Editing a nanobody against an actinomycete cyclase/dehydrase

The target is a cyclase/dehydrase from Actinomycetes, possibly one domain of it: MADRTESSIDIAAAPGSVLDVIADFEAYPQWAAEMKRATILSEDGDGWADEVEFQLDAGVIKDTYTLRYDWDVDEDGTGVVSWHLVQASMLKALDGSYALVAAGGGTRVTYKLLVDVKVPMLGMLKRKAEKAIVDTALKELKKRVEG

The starting nanobody, numbered sequentially like the target: QVQLVESGGGLVQAGGSLRLSCAASGNLARVLAMGWYRQTPGSQRELVATIDYDDGRFAGNTNYVDSVKGRFTISGDNAKNTVYLQMSSLKPEDTAVYYCNLLRLLSPSALLGHYWGQGTQVTVSS

The two are predicted to dock like this:
């Protein structure tokens, strides 16, 4: 069984506005800590990003990784954006999704993530780390969208 | 930038005790845990113990690999941002280089960073 981690947050903005922030990869360095650059390498037939390269720079830790995206979204911005790892030096897996639904005049975003790193960790710490990743990502997205 | 400074290793007879220390400094935003790993020549680093770290403080949750349970205790000092490994009832198989480890969340895009000290040798003679 996959050991995916999930969390949700309510964002005070329409789903299309939330989706626009998620899809604006080149702006990620403005709000995602340690992100140096995000570059769209290819697009699908509808003009959505297909492969995106990320450059992480956290001082002594530097990594470049590539994700492939799938955009199963409607015109109002609701639906599911998902991705999987194509290439990285430090990761074995980085699969995830955002599900966006309209809720109470805003958007409920559910983030599901599977991440696997090459350094051994106890399962309880691994689950804590995955939970921290999803909770932090949702809080920073909310801040970017609402701010 | 994160810096980890270890101390406390050395030579000890079987059955003896040592206490390792590791002081953390630098950018400690989004640190999730600190801990200790150990390594013998020709092997991969083995996890020994972790202690949770939340919002600038050591949390109470600790975890140990089975081979050290009951003999090793991990603890933290919030004022010094220092983690300790108290090792008791030491056995020759505990001989290794012990590395301090700090686990930090690097990006909302889901990367974890392990930061390592330079290592301190523990040698347990029979």

All structures and changes in binding described here are computed, and none has been measured.

What happens when binder Leu111 goes to Thr and Leu112 to Asn? In the starting design, the first baseline, these CDR3 leucines touch target Leu56, Tyr65 and Leu91, and target Val117, Ala129 and Ile133, respectively. Predicted affinity is essentially unchanged, and neither edit is kept. Contacts with Tyr65 and Val117 disappear, but Asn112 hydrogen-bonds to the Ala129 backbone, perhaps compensating.

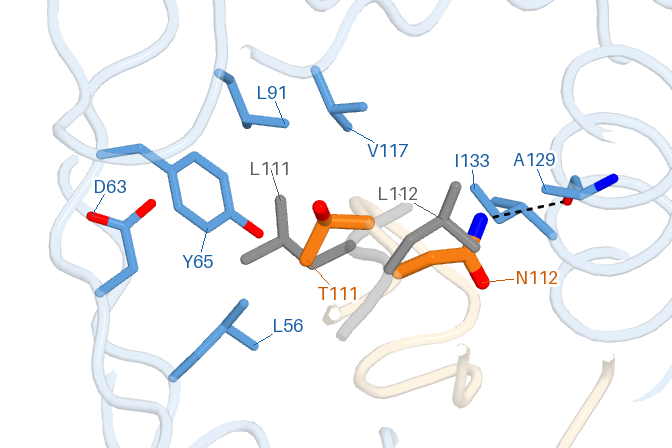
Leu111 to Thr and Leu112 to Asn near target Leu56, Leu91, Ala129 and Ile133, with old side chains gray, new ones orange and target residues blue. Only one of the repeated predictions is pictured each time, with dashes for its possible hydrogen bonds; the text goes by what most predictions agree on, which may be fewer bonds.

How does His114 to Phe fare? This CDR3 histidine rests against target Val119 and Met121. The variant is a better predicted binder and becomes the baseline. Phe114 keeps both contacts and reaches target Val117, so a nonpolar ring probably suits this greasy patch better than a polar one.

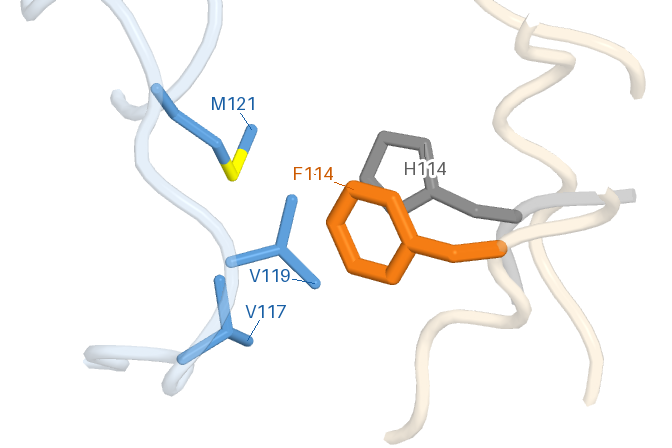
His114 to Phe beside target Val117, Val119 and Met121.

What about Phe114 to Asn, at the same spot against target Val117, Val119 and Met121? The edit is expected to hurt, so Phe stays. Asn114 touches only Val119, and seems too small and polar to cover the patch.

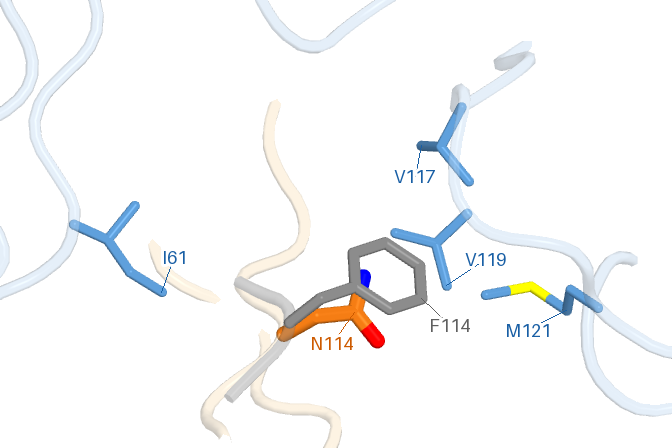
Phe114 to Asn with target Val117, Val119 and Met121.

What comes of combining Asp52 to Ser with Leu103 to Phe? Asp52, in CDR2, forms a salt bridge with target Lys128, and Leu103, in CDR3, touches target Leu125. Predicted affinity falls sharply, and both edits are dropped. Ser52 hardly reaches Lys128, while Phe103 adds target Met121. Either an unreplaced contact or crowding by the ring could be responsible.

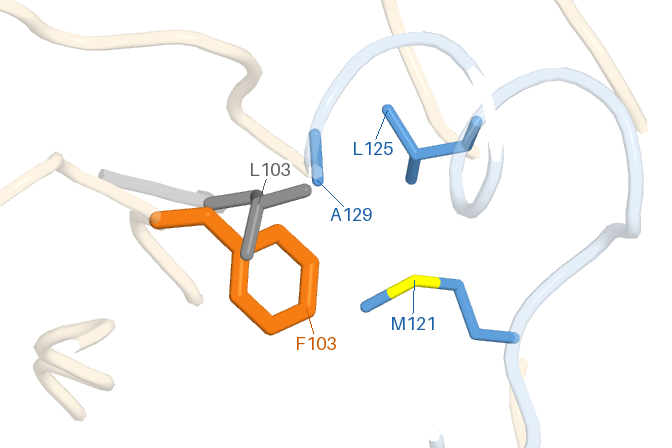
Leu103 to Phe near target Met121, Leu125 and Ala129.

And Asp52 to Trp alone, replacing that salt-bridge partner of target Lys128? This variant is predicted to bind better and is the new baseline. Trp52 lies against target Met124, Leu125 and Lys128. Burying this largely nonpolar helix surface apparently outweighs the lost charge pair.

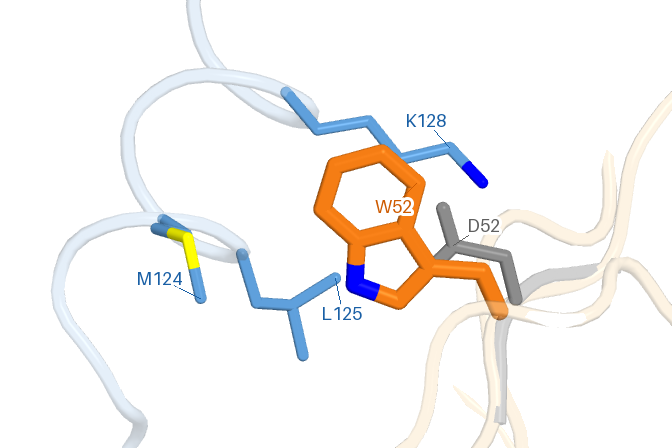
Asp52 to Trp against target Met124, Leu125 and Lys128.

What does Tyr53 to Phe do next door? The binder's tyrosine hydrogen-bonds to target Lys128 through its backbone. Removing the hydroxyl is predicted to destabilize the complex greatly, so Tyr remains. Phe53 keeps the bond, although binder Leu32 loses its own to Lys128. The local contacts do not explain so large an effect.

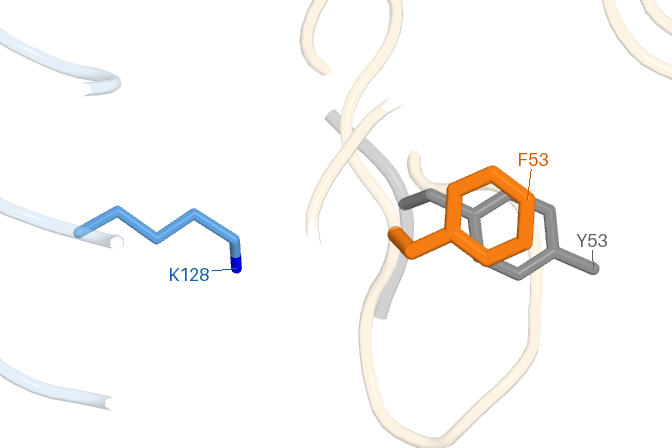
Tyr53 to Phe beside target Lys128.

How do Trp52 to Asp and Gly113 to Ala work together? Trp52 covers target Met124, Leu125 and Lys128, while Gly113 in CDR3 only grazes target Ile61. The variant is a poorer predicted binder and is set aside. Asp52 regains its salt bridge but gives up Met124 and Leu125, and Ala113 meets Ile61. Undoing the tryptophan could account for the decline, leaving the alanine's effect unclear.

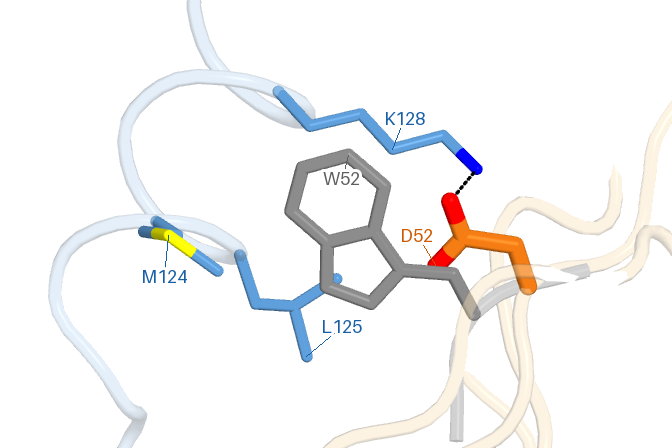
Trp52 to Asp with target Met124, Leu125 and Lys128.

What follows from Pro108 to Ala with Ser109 to Phe in CDR3? The proline touches target Thr136, Ala137 and Glu140, and the serine's backbone hydrogen-bonds to target Tyr65. Predicted affinity rises substantially, and both edits enter the baseline. Ala108 lets go of Glu140, while Phe109 keeps the backbone bond and settles among target Tyr28, Ala32, Met35, Phe54 and Leu56. Filling this hydrophobic pocket plausibly helps, though the two edits' shares cannot be separated. The gain comes despite binder Arg30 and Arg104 losing salt bridges to target Glu34.

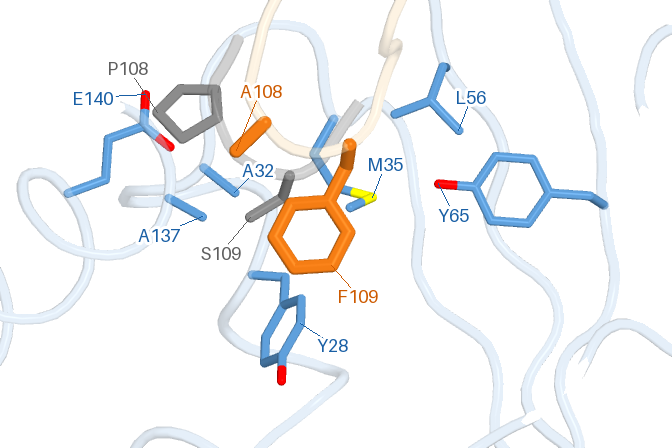
Pro108 to Ala and Ser109 to Phe among target Tyr28, Met35, Leu56, Tyr65 and Ala137.

How does the complex respond to Leu106 to Ile? This CDR3 leucine contacts target Ala58 and Ile61. The variant is predicted to bind worse, and Leu is retained. Ile106 holds only Ile61, suggesting that branching nearer the backbone fits less well.

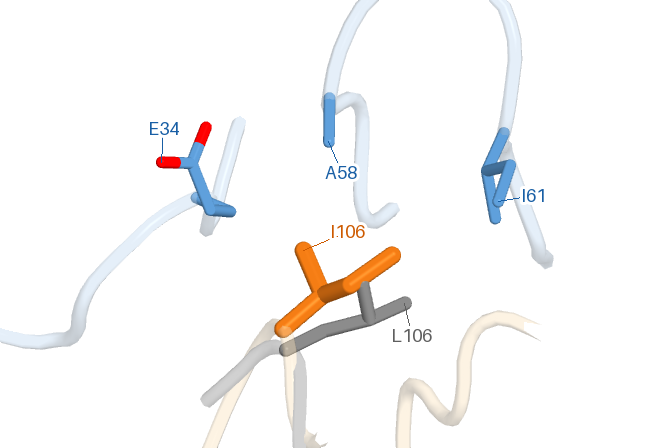
Leu106 to Ile near target Ala58 and Ile61.

What if Met34 goes to Val and Phe109 to Ser? Binder Met34, in CDR1, has no lasting target contact, whereas Phe109 fills the pocket around target Tyr28, Met35 and Phe54. The pair is expected to hurt badly and is discarded. Val34 likewise stays clear of the target, and Ser109 keeps only the backbone bond to target Tyr65. The emptied pocket is a likely cause, but Val34 may also disturb the nanobody itself.

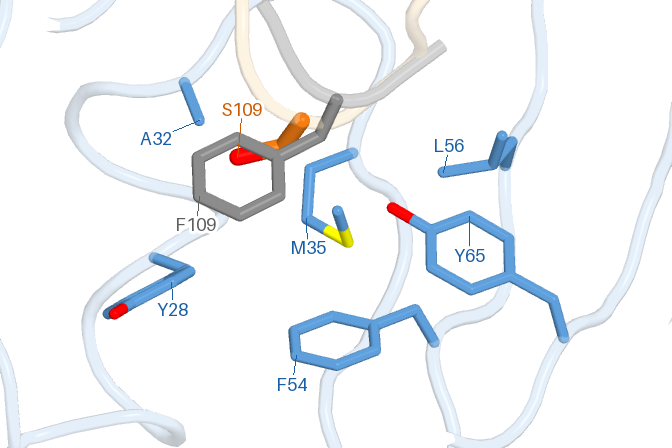
Phe109 to Ser among target Tyr28, Met35, Phe54, Leu56 and Tyr65.

Where does Ser107 to Phe lead? This CDR3 serine touches target Ala33 and Glu34 and hydrogen-bonds to the Ala33 backbone. Predicted affinity falls steeply, so the baseline stands. Phe107 touches Ala33 without the bond, and binder Phe109 loses target Met35, Phe54 and Leu56. The added bulk seems to dislodge the neighboring ring.

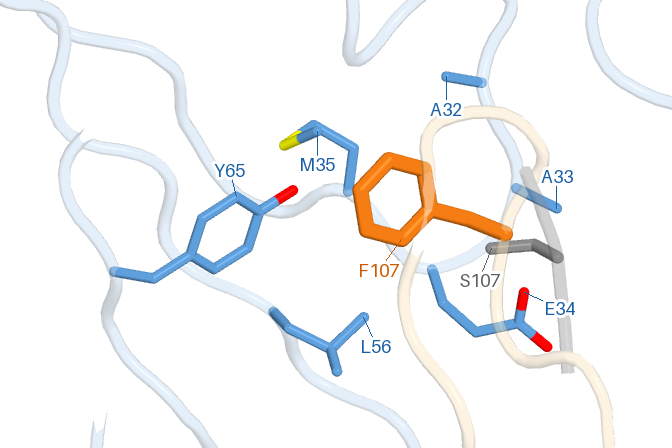
Ser107 to Phe near target Ala33, Glu34, Met35 and Leu56.

What is the effect of Leu112 to Ile? The leucine now sits against target Ala129 and Ile133. The result is a much poorer predicted binder, which is not kept. Ile112 actually adds target Val117 and Met121, but binder Ser107 loses its packing against target Ala33 and Glu34. The new shape may shift the loop, so extra local contacts need not mean a better fit.

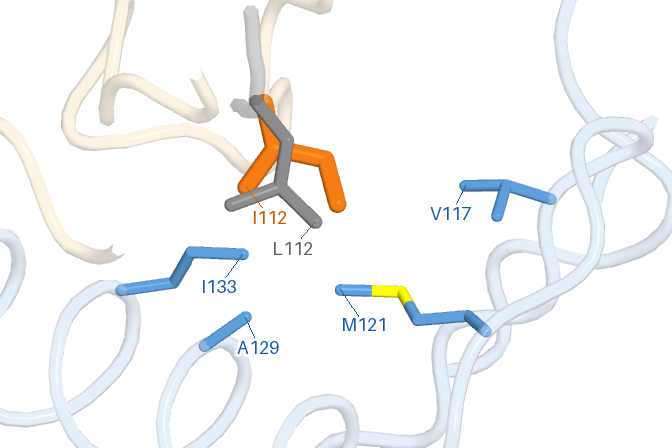
Leu112 to Ile with target Val117, Met121, Ala129 and Ile133.

What about Leu32 to Trp with Leu111 to Met? Binder Leu32, in CDR1, touches target Lys128, Ala129 and Ala132 and makes a backbone hydrogen bond to Lys128. Leu111 contacts target Leu91, Leu94 and Ile133. The variant is predicted to bind far worse and is dropped. It cannot be placed reliably on the target, so crowding by Trp32 is only a guess, and Met111 may contribute.

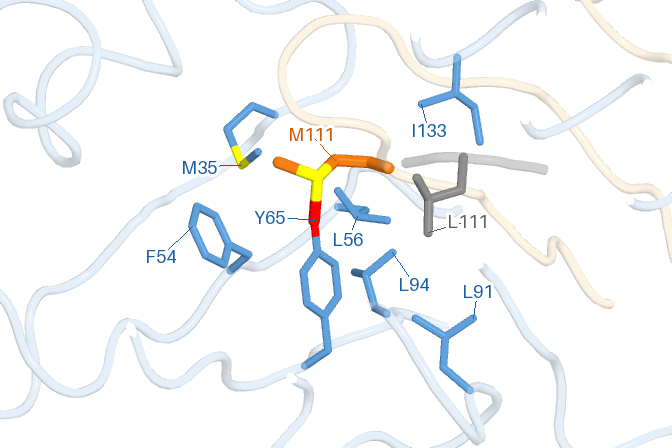
Leu111 to Met near target Leu91, Leu94 and Ile133.

How does Tyr115 to His compare? The tyrosine, at the end of CDR3, leans on target Ile61. The edit is predicted to destabilize the complex, so Tyr stays. His115 scarcely meets Ile61, probably because its smaller ring covers less of that nonpolar side chain.

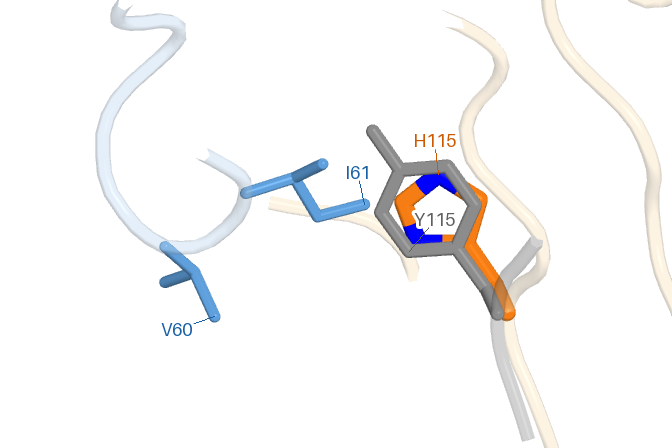
Tyr115 to His beside target Val60 and Ile61.

What do Ser107 to Thr and Leu111 to Gln do jointly? Ser107 hydrogen-bonds to the target's Ala33 backbone, and Leu111 nestles against target Leu91, Leu94 and Ile133. Predicted affinity falls a long way, and neither is adopted. Thr107 keeps the bond, but both new residues now touch target Leu56, which binder Phe109 loses along with target Phe54. Gln111 also trades the leucine's partners for target Tyr65. Either edit could be unsettling the pocket.

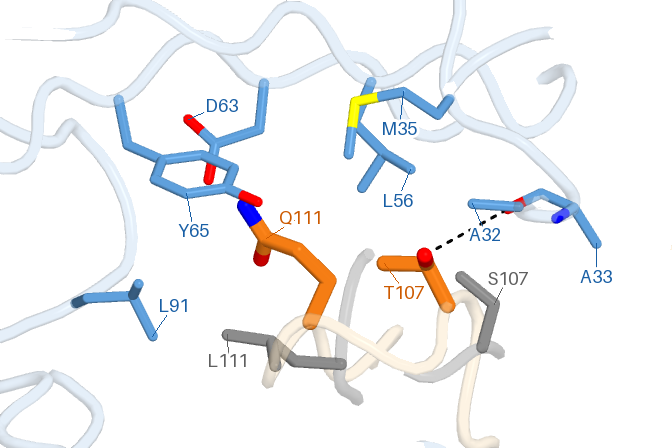
Ser107 to Thr and Leu111 to Gln near target Ala33, Leu56, Tyr65 and Leu91.

What results from Leu32 to Phe with Phe114 to Ala? Binder Leu32 lies along target Lys128, Ala129 and Ala132, and Phe114 covers target Val117, Val119 and Met121. The edits are expected to hurt severely and are rejected. No trustworthy binding arrangement emerges. Ala114 presumably leaves its patch bare and Phe32 may crowd the helix, but neither can be singled out.

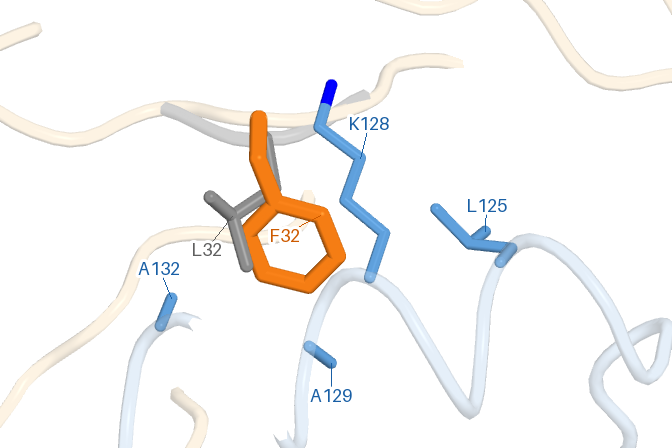
Leu32 to Phe, laid onto the baseline's pose, with target Lys128, Ala129 and Ala132.

What happens with Leu105 to Tyr? This CDR3 leucine touches target Ala132 and Ile133. The variant is predicted to bind much worse, so Leu stays. Tyr105 keeps both contacts and hydrogen-bonds to target Thr136, yet binder Leu32, Trp52 and Ser107 each lose a packing contact. The larger ring may nudge the whole nanobody out of position.

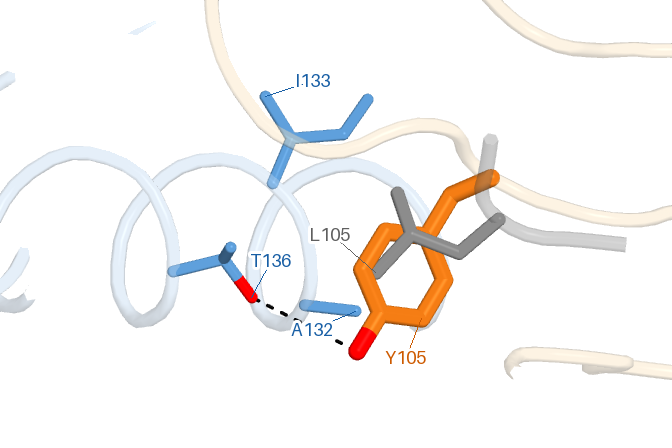
Leu105 to Tyr against target Ala132, Ile133 and Thr136.

The best design overall carries Asp52 to Trp, Pro108 to Ala, Ser109 to Phe and His114 to Phe. It has a confidently modelled interface and is a far better predicted binder than the start.

Its sequence is: QVQLVESGGGLVQAGGSLRLSCAASGNLARVLAMGWYRQTPGSQRELVATIWYDDGRFAGNTNYVDSVKGRFTISGDNAKNTVYLQMSSLKPEDTAVYYCNLLRLLSAFALLGFYWGQGTQVTVSS

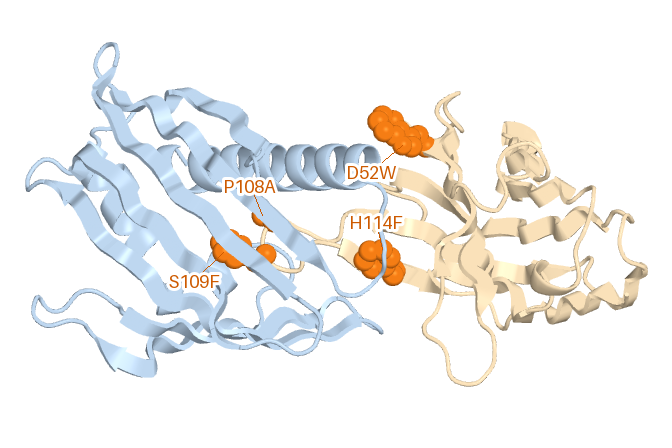
The final complex, with the target pale blue, the binder pale orange and side chains that differ from the start as orange spheres.

What does this target want from a binder? The predictions favor aromatic side chains on three largely nonpolar surfaces: Trp52 on target Met124, Leu125 and Lys128; Phe114 on target Val117, Val119 and Met121; and Phe109, introduced alongside Ala108, in the pocket around target Tyr28, Met35 and Phe54. These appear to matter more than the salt bridges given up.

Around them, the predictions favor a small hydrogen-bonding serine at binder position 107, tyrosines at 53 and 115, and leucines at 105, 106 and 112. Leucines at 32, 103 and 111 are also worth keeping, though they were changed only in pairs. The predictions argue against small polar residues at 114, bulky rings at 105 and 107, and treating isoleucine as interchangeable with leucine.